# Reshaping a nanobody interface against TsaE

The target is the tRNA threonylcarbamoyladenosine biosynthesis protein TsaE from Gammaproteobacteria.

Target sequence: MKIENELEMLQAGAVFAKGLRPGLLIFLIGDLGAGKTTFVRGVLRALGHVGAVKSPTYNIVEPYELDNQLFYHFDLYRVSDAEELEYMGIRDYLRTDTISFVEWPDKGEGILPVADVVINFTINGTKRVLEMVAK

Starting nanobody, numbered sequentially along the chain: EVQLVESGGGLVQPGGSLRLSCAASGRIFFIIVAGWFRQAPGKGRELVASISNLTDRTYYPDSVEGRFTISRDNAKRMVYLQMNSLRAEDTAVYYCAADVLDPGGGEDDYWGQGTQVTVSS

Modelled complex:
Amino acid sequence: MKIENELEMLQAGAVFAKGLRPGLLIFLIGDLGAGKTTFVRGVLRALGHVGAVKSPTYNIVEPYELDNQLFYHFDLYRVSDAEELEYMGIRDYLRTDTISFVEWPDKGEGILPVADVVINFTINGTKRVLEMVAK
Amino acid sequence: EVQLVESGGGLVQPGGSLRLSCAASGRIFFIIVAGWFRQAPGKGRELVASISNLTDRTYYPDSVEGRFTISRDNAKRMVYLQMNSLRAEDTAVYYCAADVLDPGGGEDDYWGQGTQVTVSS
Repeated sequence: MKIENELEMLQAGAVFAKGLRPGLLIFLIGDLGAGKTTFVRGVLRALGHVGAVKSPTYNIVEPYELDNQLFYHFDLYRVSDAEELEYMGIRDYLRTDTISFVEWPDKGEGILPVADVVINFTINGTKRVLEMVAK
Repeated sequence: EVQLVESGGGLVQPGGSLRLSCAASGRIFFIIVAGWFRQAPGKGRELVASISNLTDRTYYPDSVEGRFTISRDNAKRMVYLQMNSLRAEDTAVYYCAADVLDPGGGEDDYWGQGTQVTVSS
């Protein structure tokens, strides 16, 4: 999927939101500036969230409750050891009644479960390419 | 320089109705989502209605569902809140908020100054 600008990335998130169900774990893989947080923002805006949506780089996780559904947005960029995720109790967040988006999931290798969806964000000049793999 | 300006607040009796308006102006390419929040004295700010321009869907918490209706006129850059069957607990300052994409591709959220709604017998 080719993305021309920020509005199209938001719209890609909105389309993805139509297929959400409780318990989904989504990994977002890509470099800084590839559009991972913009995609998550598109999902949340599609579900009526008003207000800031920033990557939770320092706090690791940001919760959202929308339409009686609990969402978590993780950014593991600053995680130096995956064991830190055990200390924060990450398994308590990843439940069958929650939906979780994880940026930089490689930082949690060995601790994170297998994602239900992996989205790869590739920078191609001024454009972005999304590749989604369901598993 | 994006500005949101509320109007339509006031004093109303229990069971009455009010219609709030929010006018948006400035460098706006696209209003992504708009909503109404309220804040009663000593309490946190809570969402009471939102509308997404990505999906055209509306969202309401249980406390106001069936009584409040959000609507919009995108051509006029207006957002409205129709409040019916008002109760004393609806007394609050009501704020319009929107997440806006500017023509240069930047995105930010904006808030109005608030309009007082008082429900009192």

Every structure and every effect on binding described here comes from computation rather than measurement.

## The binding loops around target Arg45 and Val50

What happens with Ile32Gln/Val33Tyr/Tyr59Thr/Asp99Trp? Binder Ile32 and Val33 both rest against target Arg45, Asp99 forms a salt bridge with it, and Tyr59 hydrogen-bonds to the backbone of target Ala46.

Prediction: Modelled affinity is far lower, and the starting design remains the incumbent, the best so far. No reliable pose emerges. Crowding target Arg45 with large rings while removing an acidic partner may be responsible.

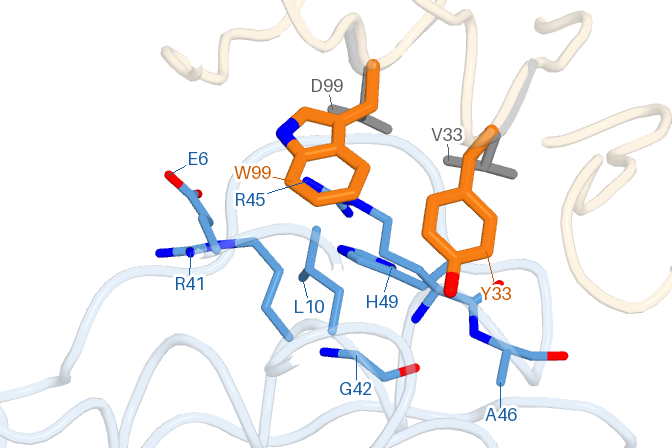
Val33Tyr and Asp99Trp laid onto the starting pose near target Arg41 and Arg45, with old side chains gray, new ones orange and target residues blue. Each close-up shows one of several predicted models, with close polar atoms joined by dashes; some don't hold up in repeat predictions, and the text doesn't count them.

How does Ala98Lys/Gly105Glu fare? Both binder residues lie in CDR3, where Ala98 only grazes target Val50 and Gly105 only grazes target Glu6.

Prediction: The pair is computed to be strongly unfavorable, and the candidate cannot be placed with confidence. Such faint original contacts explain little, though long, charged side chains may disturb the shape of the loop.

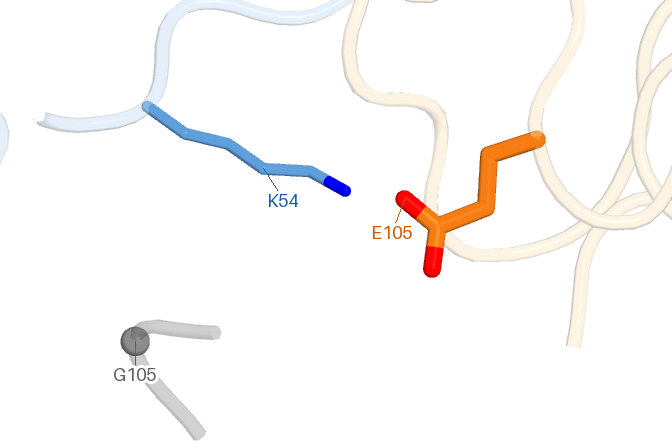
Gly105Glu laid onto the starting pose, with target Lys54.

What follows from Val33Ile/Asp109Leu? Binder Val33, in CDR1, lies against target Arg45, Gly48 and Val50, while Asp109, in CDR3, touches target Gly51.

Prediction: Predicted affinity is much higher, and this candidate becomes the incumbent. Ile33 keeps the same partners, and Leu109 reaches target Val50 as well as Gly51. Binder Asp99 gains a salt bridge to target Arg41, while binder Glu107 loses one to Arg45. Fuller nonpolar coverage around target Val50 plausibly helps, although neither substitution can be credited alone.

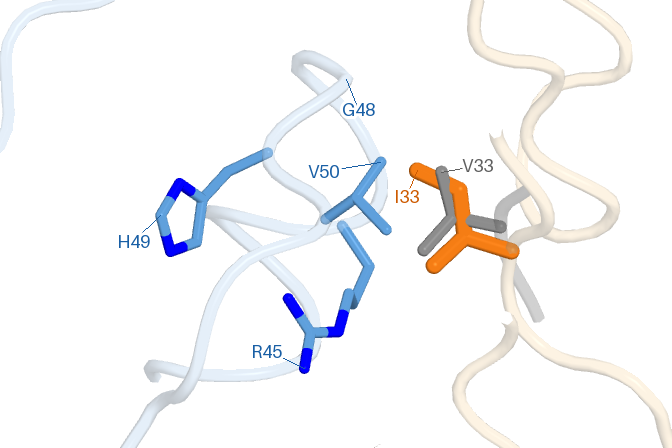
Val33Ile beside target Arg45, Gly48, His49 and Val50.

Where does Asp99Glu/Leu109Asp lead? Binder Asp99 now pairs with target Arg41 and Arg45, and Leu109 covers target Val50 and Gly51.

Prediction: The predicted effect is strongly negative, with no dependable pose. Aspartate returns a charge to a nonpolar contact, and glutamate's extra methylene may carry the acid at position 99 out of register with the arginines.

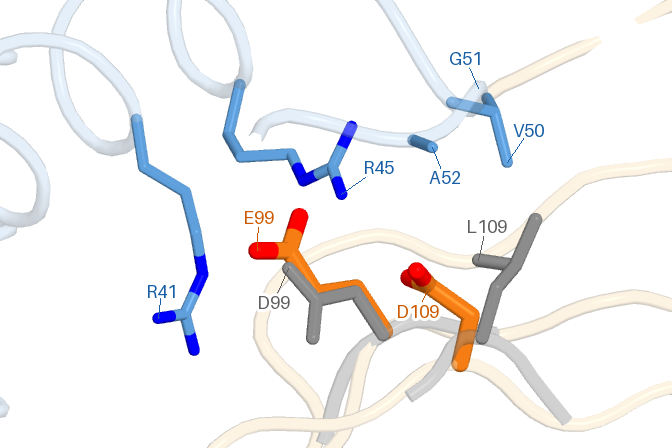
Asp99Glu and Leu109Asp laid onto the earlier pose near target Arg41, Arg45 and Val50.

## CDR1, CDR2 and the end of the target helix

What does Ile32Val/Ser52Asn/Thr55Gly/Glu107Asp do? Binder Ile32 touches target Leu10 and Arg45, Ser52 hydrogen-bonds to the Arg45 backbone, Thr55 rests on target Ala46, and Glu107 brushes target Arg41 and Val53.

Prediction: Computed affinity is far lower, and the binding arrangement is uncertain. Trimming positions 32 and 55 probably thins the packing, while asparagine may not reproduce serine's hydrogen bond.

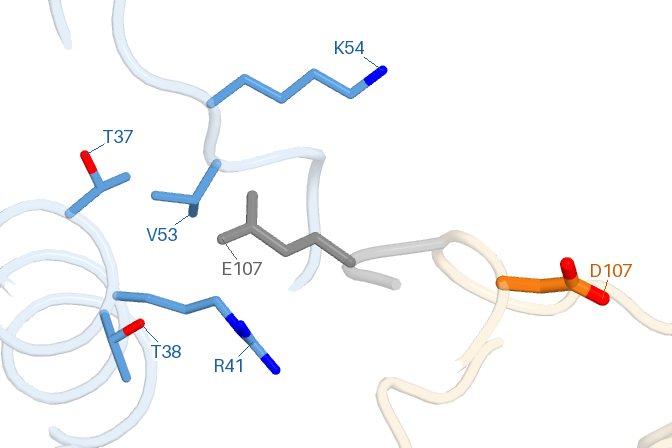
Glu107Asp laid onto the earlier pose near target Arg41, Val53 and Lys54.

What should we expect of Ile33Leu/Ser52Asp/Tyr59Lys/Asp99Arg? Binder Ile33 spans target Arg45, Gly48 and Val50. Ser52 and Tyr59 bond to the target helix's backbone, and Asp99 pairs with its arginines.

Prediction: This combination is computed to be highly unfavorable and yields no trustworthy pose. Arg99 would face two positive side chains, and a charged Asp52 could not donate a hydrogen bond to a backbone carbonyl, so both are plausible liabilities.

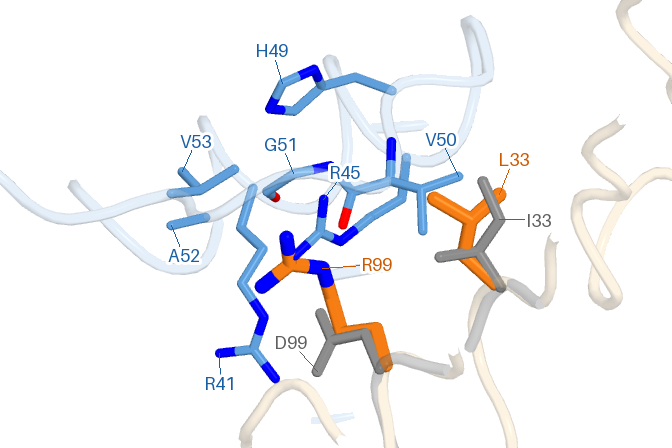
Ile33Leu and Asp99Arg laid onto the earlier pose near target Arg41, Arg45 and Val50.

How does the interface respond to Ile32Phe/Leu109Glu? Binder Ile32 sits against target Leu10 and Arg45, and Leu109 against target Val50 and Gly51.

Prediction: A large negative effect is predicted, and the pose is too uncertain to read contacts from. The rigid ring may not fit where isoleucine does, and glutamate probably gives up leucine's nonpolar packing.

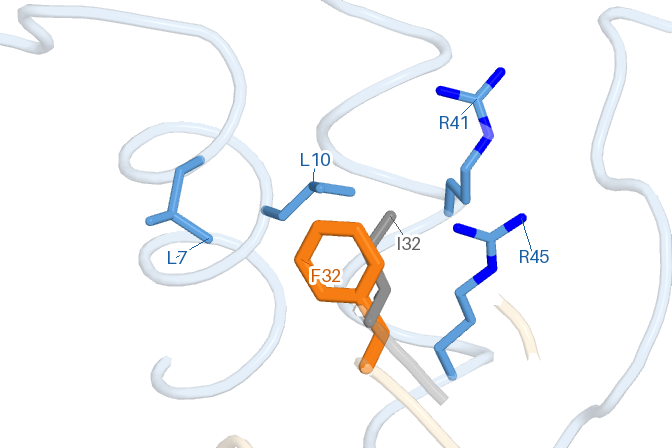
Ile32Phe among target Leu7, Leu10, Arg41 and Arg45.

What comes of Ser50Asn/Thr55Ile/Tyr59Asn/Glu107Asp? Binder Ser50 bonds to the backbone of target Gly48, and Thr55 touches target Ala46. Tyr59 bonds to that alanine's backbone and covers target Leu47 and Gly48, while Glu107 makes only glancing contact.

Prediction: Expected affinity is much lower. Asn50 keeps the hydrogen bond, Ile55 still touches Ala46, and Asp107 meets target Lys54, but Asn59 hardly reaches the surface. The binder's own Leu47 also leaves target Val50. Lost packing may contribute, though no single substitution is isolated.

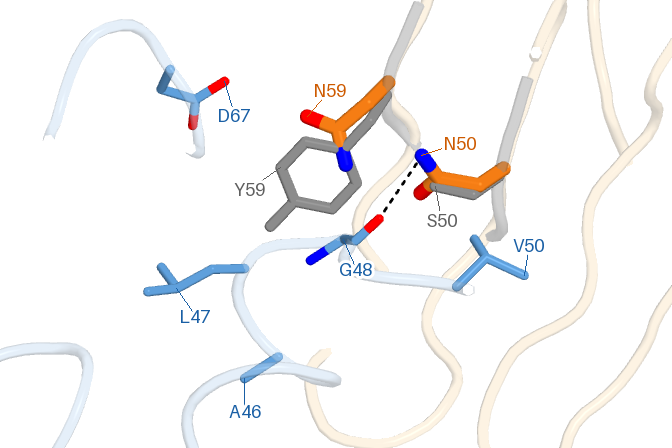
Ser50Asn and Tyr59Asn near target Ala46, Leu47, Gly48, Val50 and Asp67.

Which way does Phe29Leu/Ile33Thr move predicted binding? Binder Phe29 has no steady partner in the incumbent, whereas Ile33 contacts target Arg45, Gly48 and Val50.

Prediction: The computed effect is strongly negative. Thr33 retains Gly48 and Val50 but loses Arg45, and Leu29 likewise finds no steady partner. Threonine is branched like isoleucine but smaller and polar, so it probably fills this site less well.

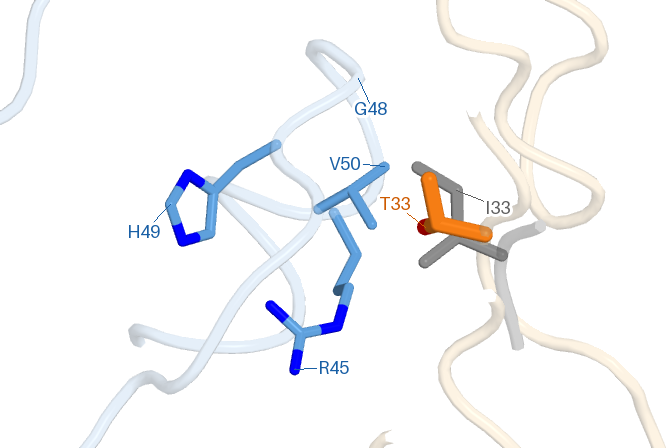
Ile33Thr beside target Arg45, Gly48, His49 and Val50.

What about Leu54Met/Ala97Val? Binder Leu54 nestles among target Leu10, Ala14 and Gly42, spanning two helices, while Ala97 skims target Val50.

Prediction: The pair is computed to be very unfavorable. Val97 makes fuller contact with Val50, but Met54 touches target Leu10 and Gln11 and leaves Ala14 and Gly42. Binder Tyr59 also loses its hold on target Ala46 through Gly48, suggesting that CDR2 as a whole sits less snugly.

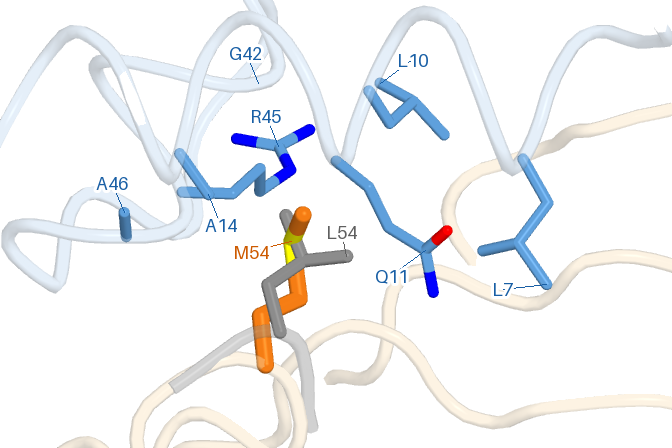
Leu54Met among target Leu10, Gln11, Ala14 and Gly42.

How does Ile33Leu/Tyr59Asn compare with the incumbent? Binder Ile33 meets target Arg45, Gly48 and Val50, and Tyr59 lies along target Ala46 through Gly48.

Prediction: This candidate's predicted affinity is far lower. Leu33 keeps the same neighbors, Asn59 makes only faint contact, and binder Ser50 loses its hydrogen bond to target Gly48. Different branching at 33 or a short polar side chain at 59 may unsettle the fit around that glycine.

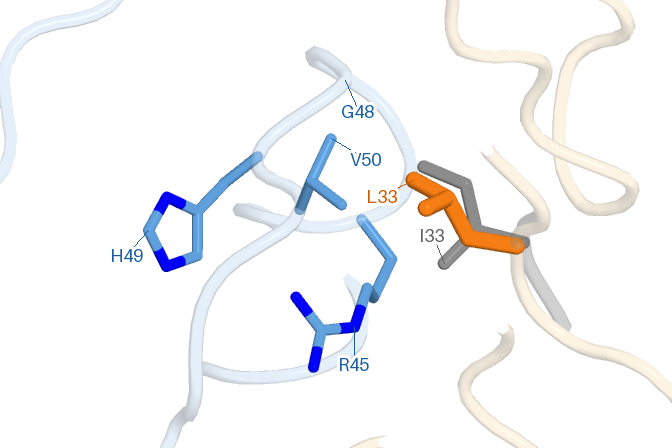
Ile33Leu beside target Arg45, Gly48, His49 and Val50.

What is the effect of Ile33Thr/Thr55Ile? Binder Ile33 leans on target Arg45, Gly48 and Val50, and Thr55 on target Ala46.

Prediction: The exchange is computed to be strongly unfavorable, leaving no reliable pose. Both substitutions have appeared in other unfavorable candidates. Poorer packing by Thr33 would fit that history, but Ile55 may share the cost.

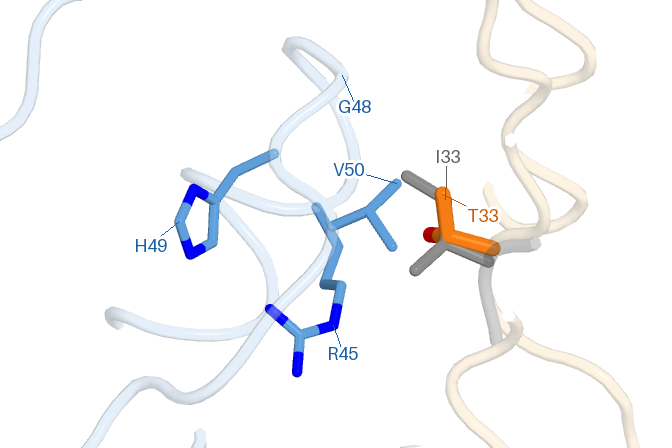
Ile33Thr with target Arg45, Gly48, His49 and Val50.

## CDR2 and CDR3 along target Arg41 to Gly51

What happens with Tyr59Phe/Asp108Ser? Binder Tyr59 hydrogen-bonds to the backbone of target Ala46 and covers target Leu47 and Gly48. Asp108 has no lasting contact.

Prediction: The predicted effect is positive, and both substitutions join the incumbent. Phe59 rests on the same stretch without the hydrogen bond, so the hydroxyl appears dispensable. Ser108 has no steady partner, and binder Asp99 loses its salt bridge to target Arg41. The contacts do not clearly explain the gain.

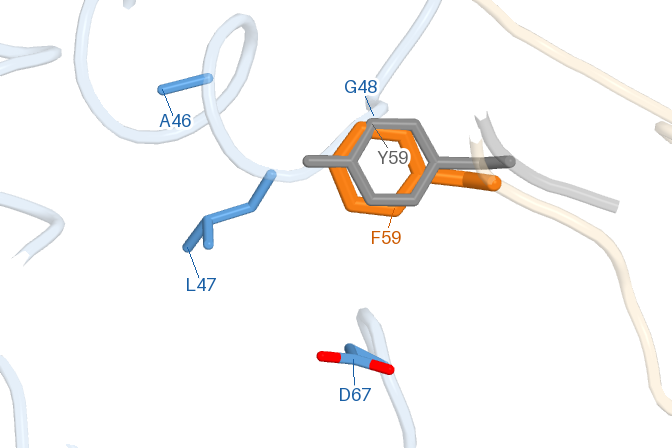
Tyr59Phe near target Ala46, Leu47, Gly48 and Asp67.

Where does Ala34Trp/Phe59Val/Val100Ile/Glu107Ala take the design? Binder Ala34 grazes target Val50, Phe59 covers target Ala46 through Gly48, and Val100 has no steady contact. Glu107 now pairs with target Arg41 but also lies near the like-charged target Glu6.

Prediction: Modelled affinity is higher, making this the incumbent. Ala107 touches Arg41 and bonds to it through its own backbone, binder Asp99 regains its bridge to Arg41, and binder Thr55 bonds to the Ala46 backbone. Trp34 and Val59 touch the target only lightly, and Ile100 not steadily. Relief of repulsion near Glu6 may help, though the substitutions cannot be separated, and a ring at 59 appears optional here.

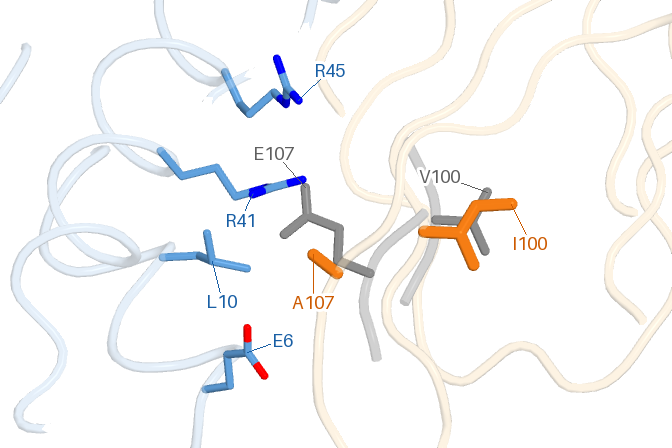
Val100Ile and Glu107Ala near target Glu6, Leu10, Arg41 and Arg45.

How does Ser52Tyr/Arg57Lys fare? Binder Ser52 bonds to the backbone of target Arg45, while Arg57 rests on target Leu47 and forms a salt bridge with target Asp67.

Prediction: Computed affinity is much lower, and no convincing pose is found. Tyrosine is probably too large for a position so close to the target backbone. Lysine preserves the charge at 57 but may lack arginine's reach.

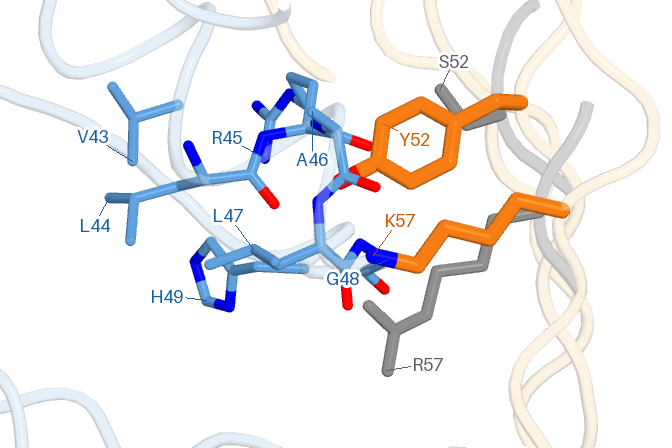
Ser52Tyr and Arg57Lys laid onto the earlier pose near target Arg45, Ala46 and Leu47.

What follows from Ala107Tyr/Leu109Glu? Binder Ala107 holds target Arg41 through packing and a backbone hydrogen bond, and Leu109 covers target Val50 and Gly51.

Prediction: The predicted effect is large and negative, despite new polar contacts. Tyr107 hydrogen-bonds to target Arg45, and Glu109 pairs with that arginine and bonds to the backbone of target Ala52. However, position 109 leaves Val50 and Gly51, binder Asp99 loses its bridge to Arg41, and binder Gly106 loses its bond to target Glu6. Polar groups must shed water to pair up, so the new bonds may not repay what they displace.

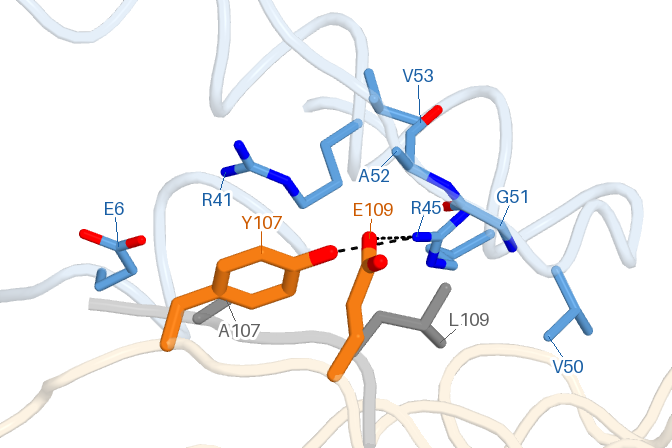
Ala107Tyr and Leu109Glu near target Arg41, Arg45, Val50 and Ala52.

## The whole interface

The best design carries Val33Ile/Ala34Trp/Tyr59Val/Val100Ile/Glu107Ala/Asp108Ser/Asp109Leu. Its interface is confidently modelled, and its predicted affinity is far higher than that of the starting nanobody.

Final sequence: EVQLVESGGGLVQPGGSLRLSCAASGRIFFIIIWGWFRQAPGKGRELVASISNLTDRTVYPDSVEGRFTISRDNAKRMVYLQMNSLRAEDTAVYYCAADILDPGGGASLYWGQGTQVTVSS

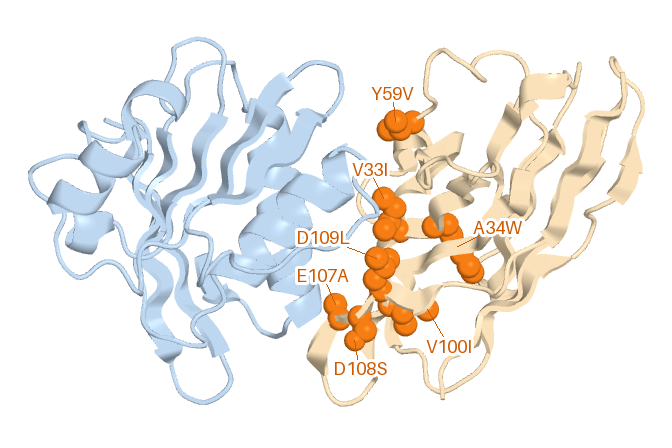
The final complex, with the target pale blue, the binder pale orange and the side chains that differ from the start as orange spheres.

The predictions favor aliphatic binder side chains over the target's helices and adjoining loop: Ile32 on Leu10 and Arg45, Ile33 on Arg45, Gly48 and Val50, Leu54 among Leu10, Ala14 and Gly42, and Leu109 over Val50 and Gly51. Binder Phe30, Phe37 and Leu101 add packing but are never varied.

The favored polar contacts come from binder Asp99 to target Arg41 and Arg45, from binder Arg57 to target Asp67, and from the small Ser50, Ser52 and Thr55 to the target backbone. Alanine suits binder position 107, and position 59 accepts phenylalanine or valine.

The predictions disfavor binders with an acid at 109, threonine or leucine at 33, larger residues at 52, asparagine at 59, or a replacement for Ile32 or Asp99. Because every candidate changes several positions, these preferences remain inferences from combinations.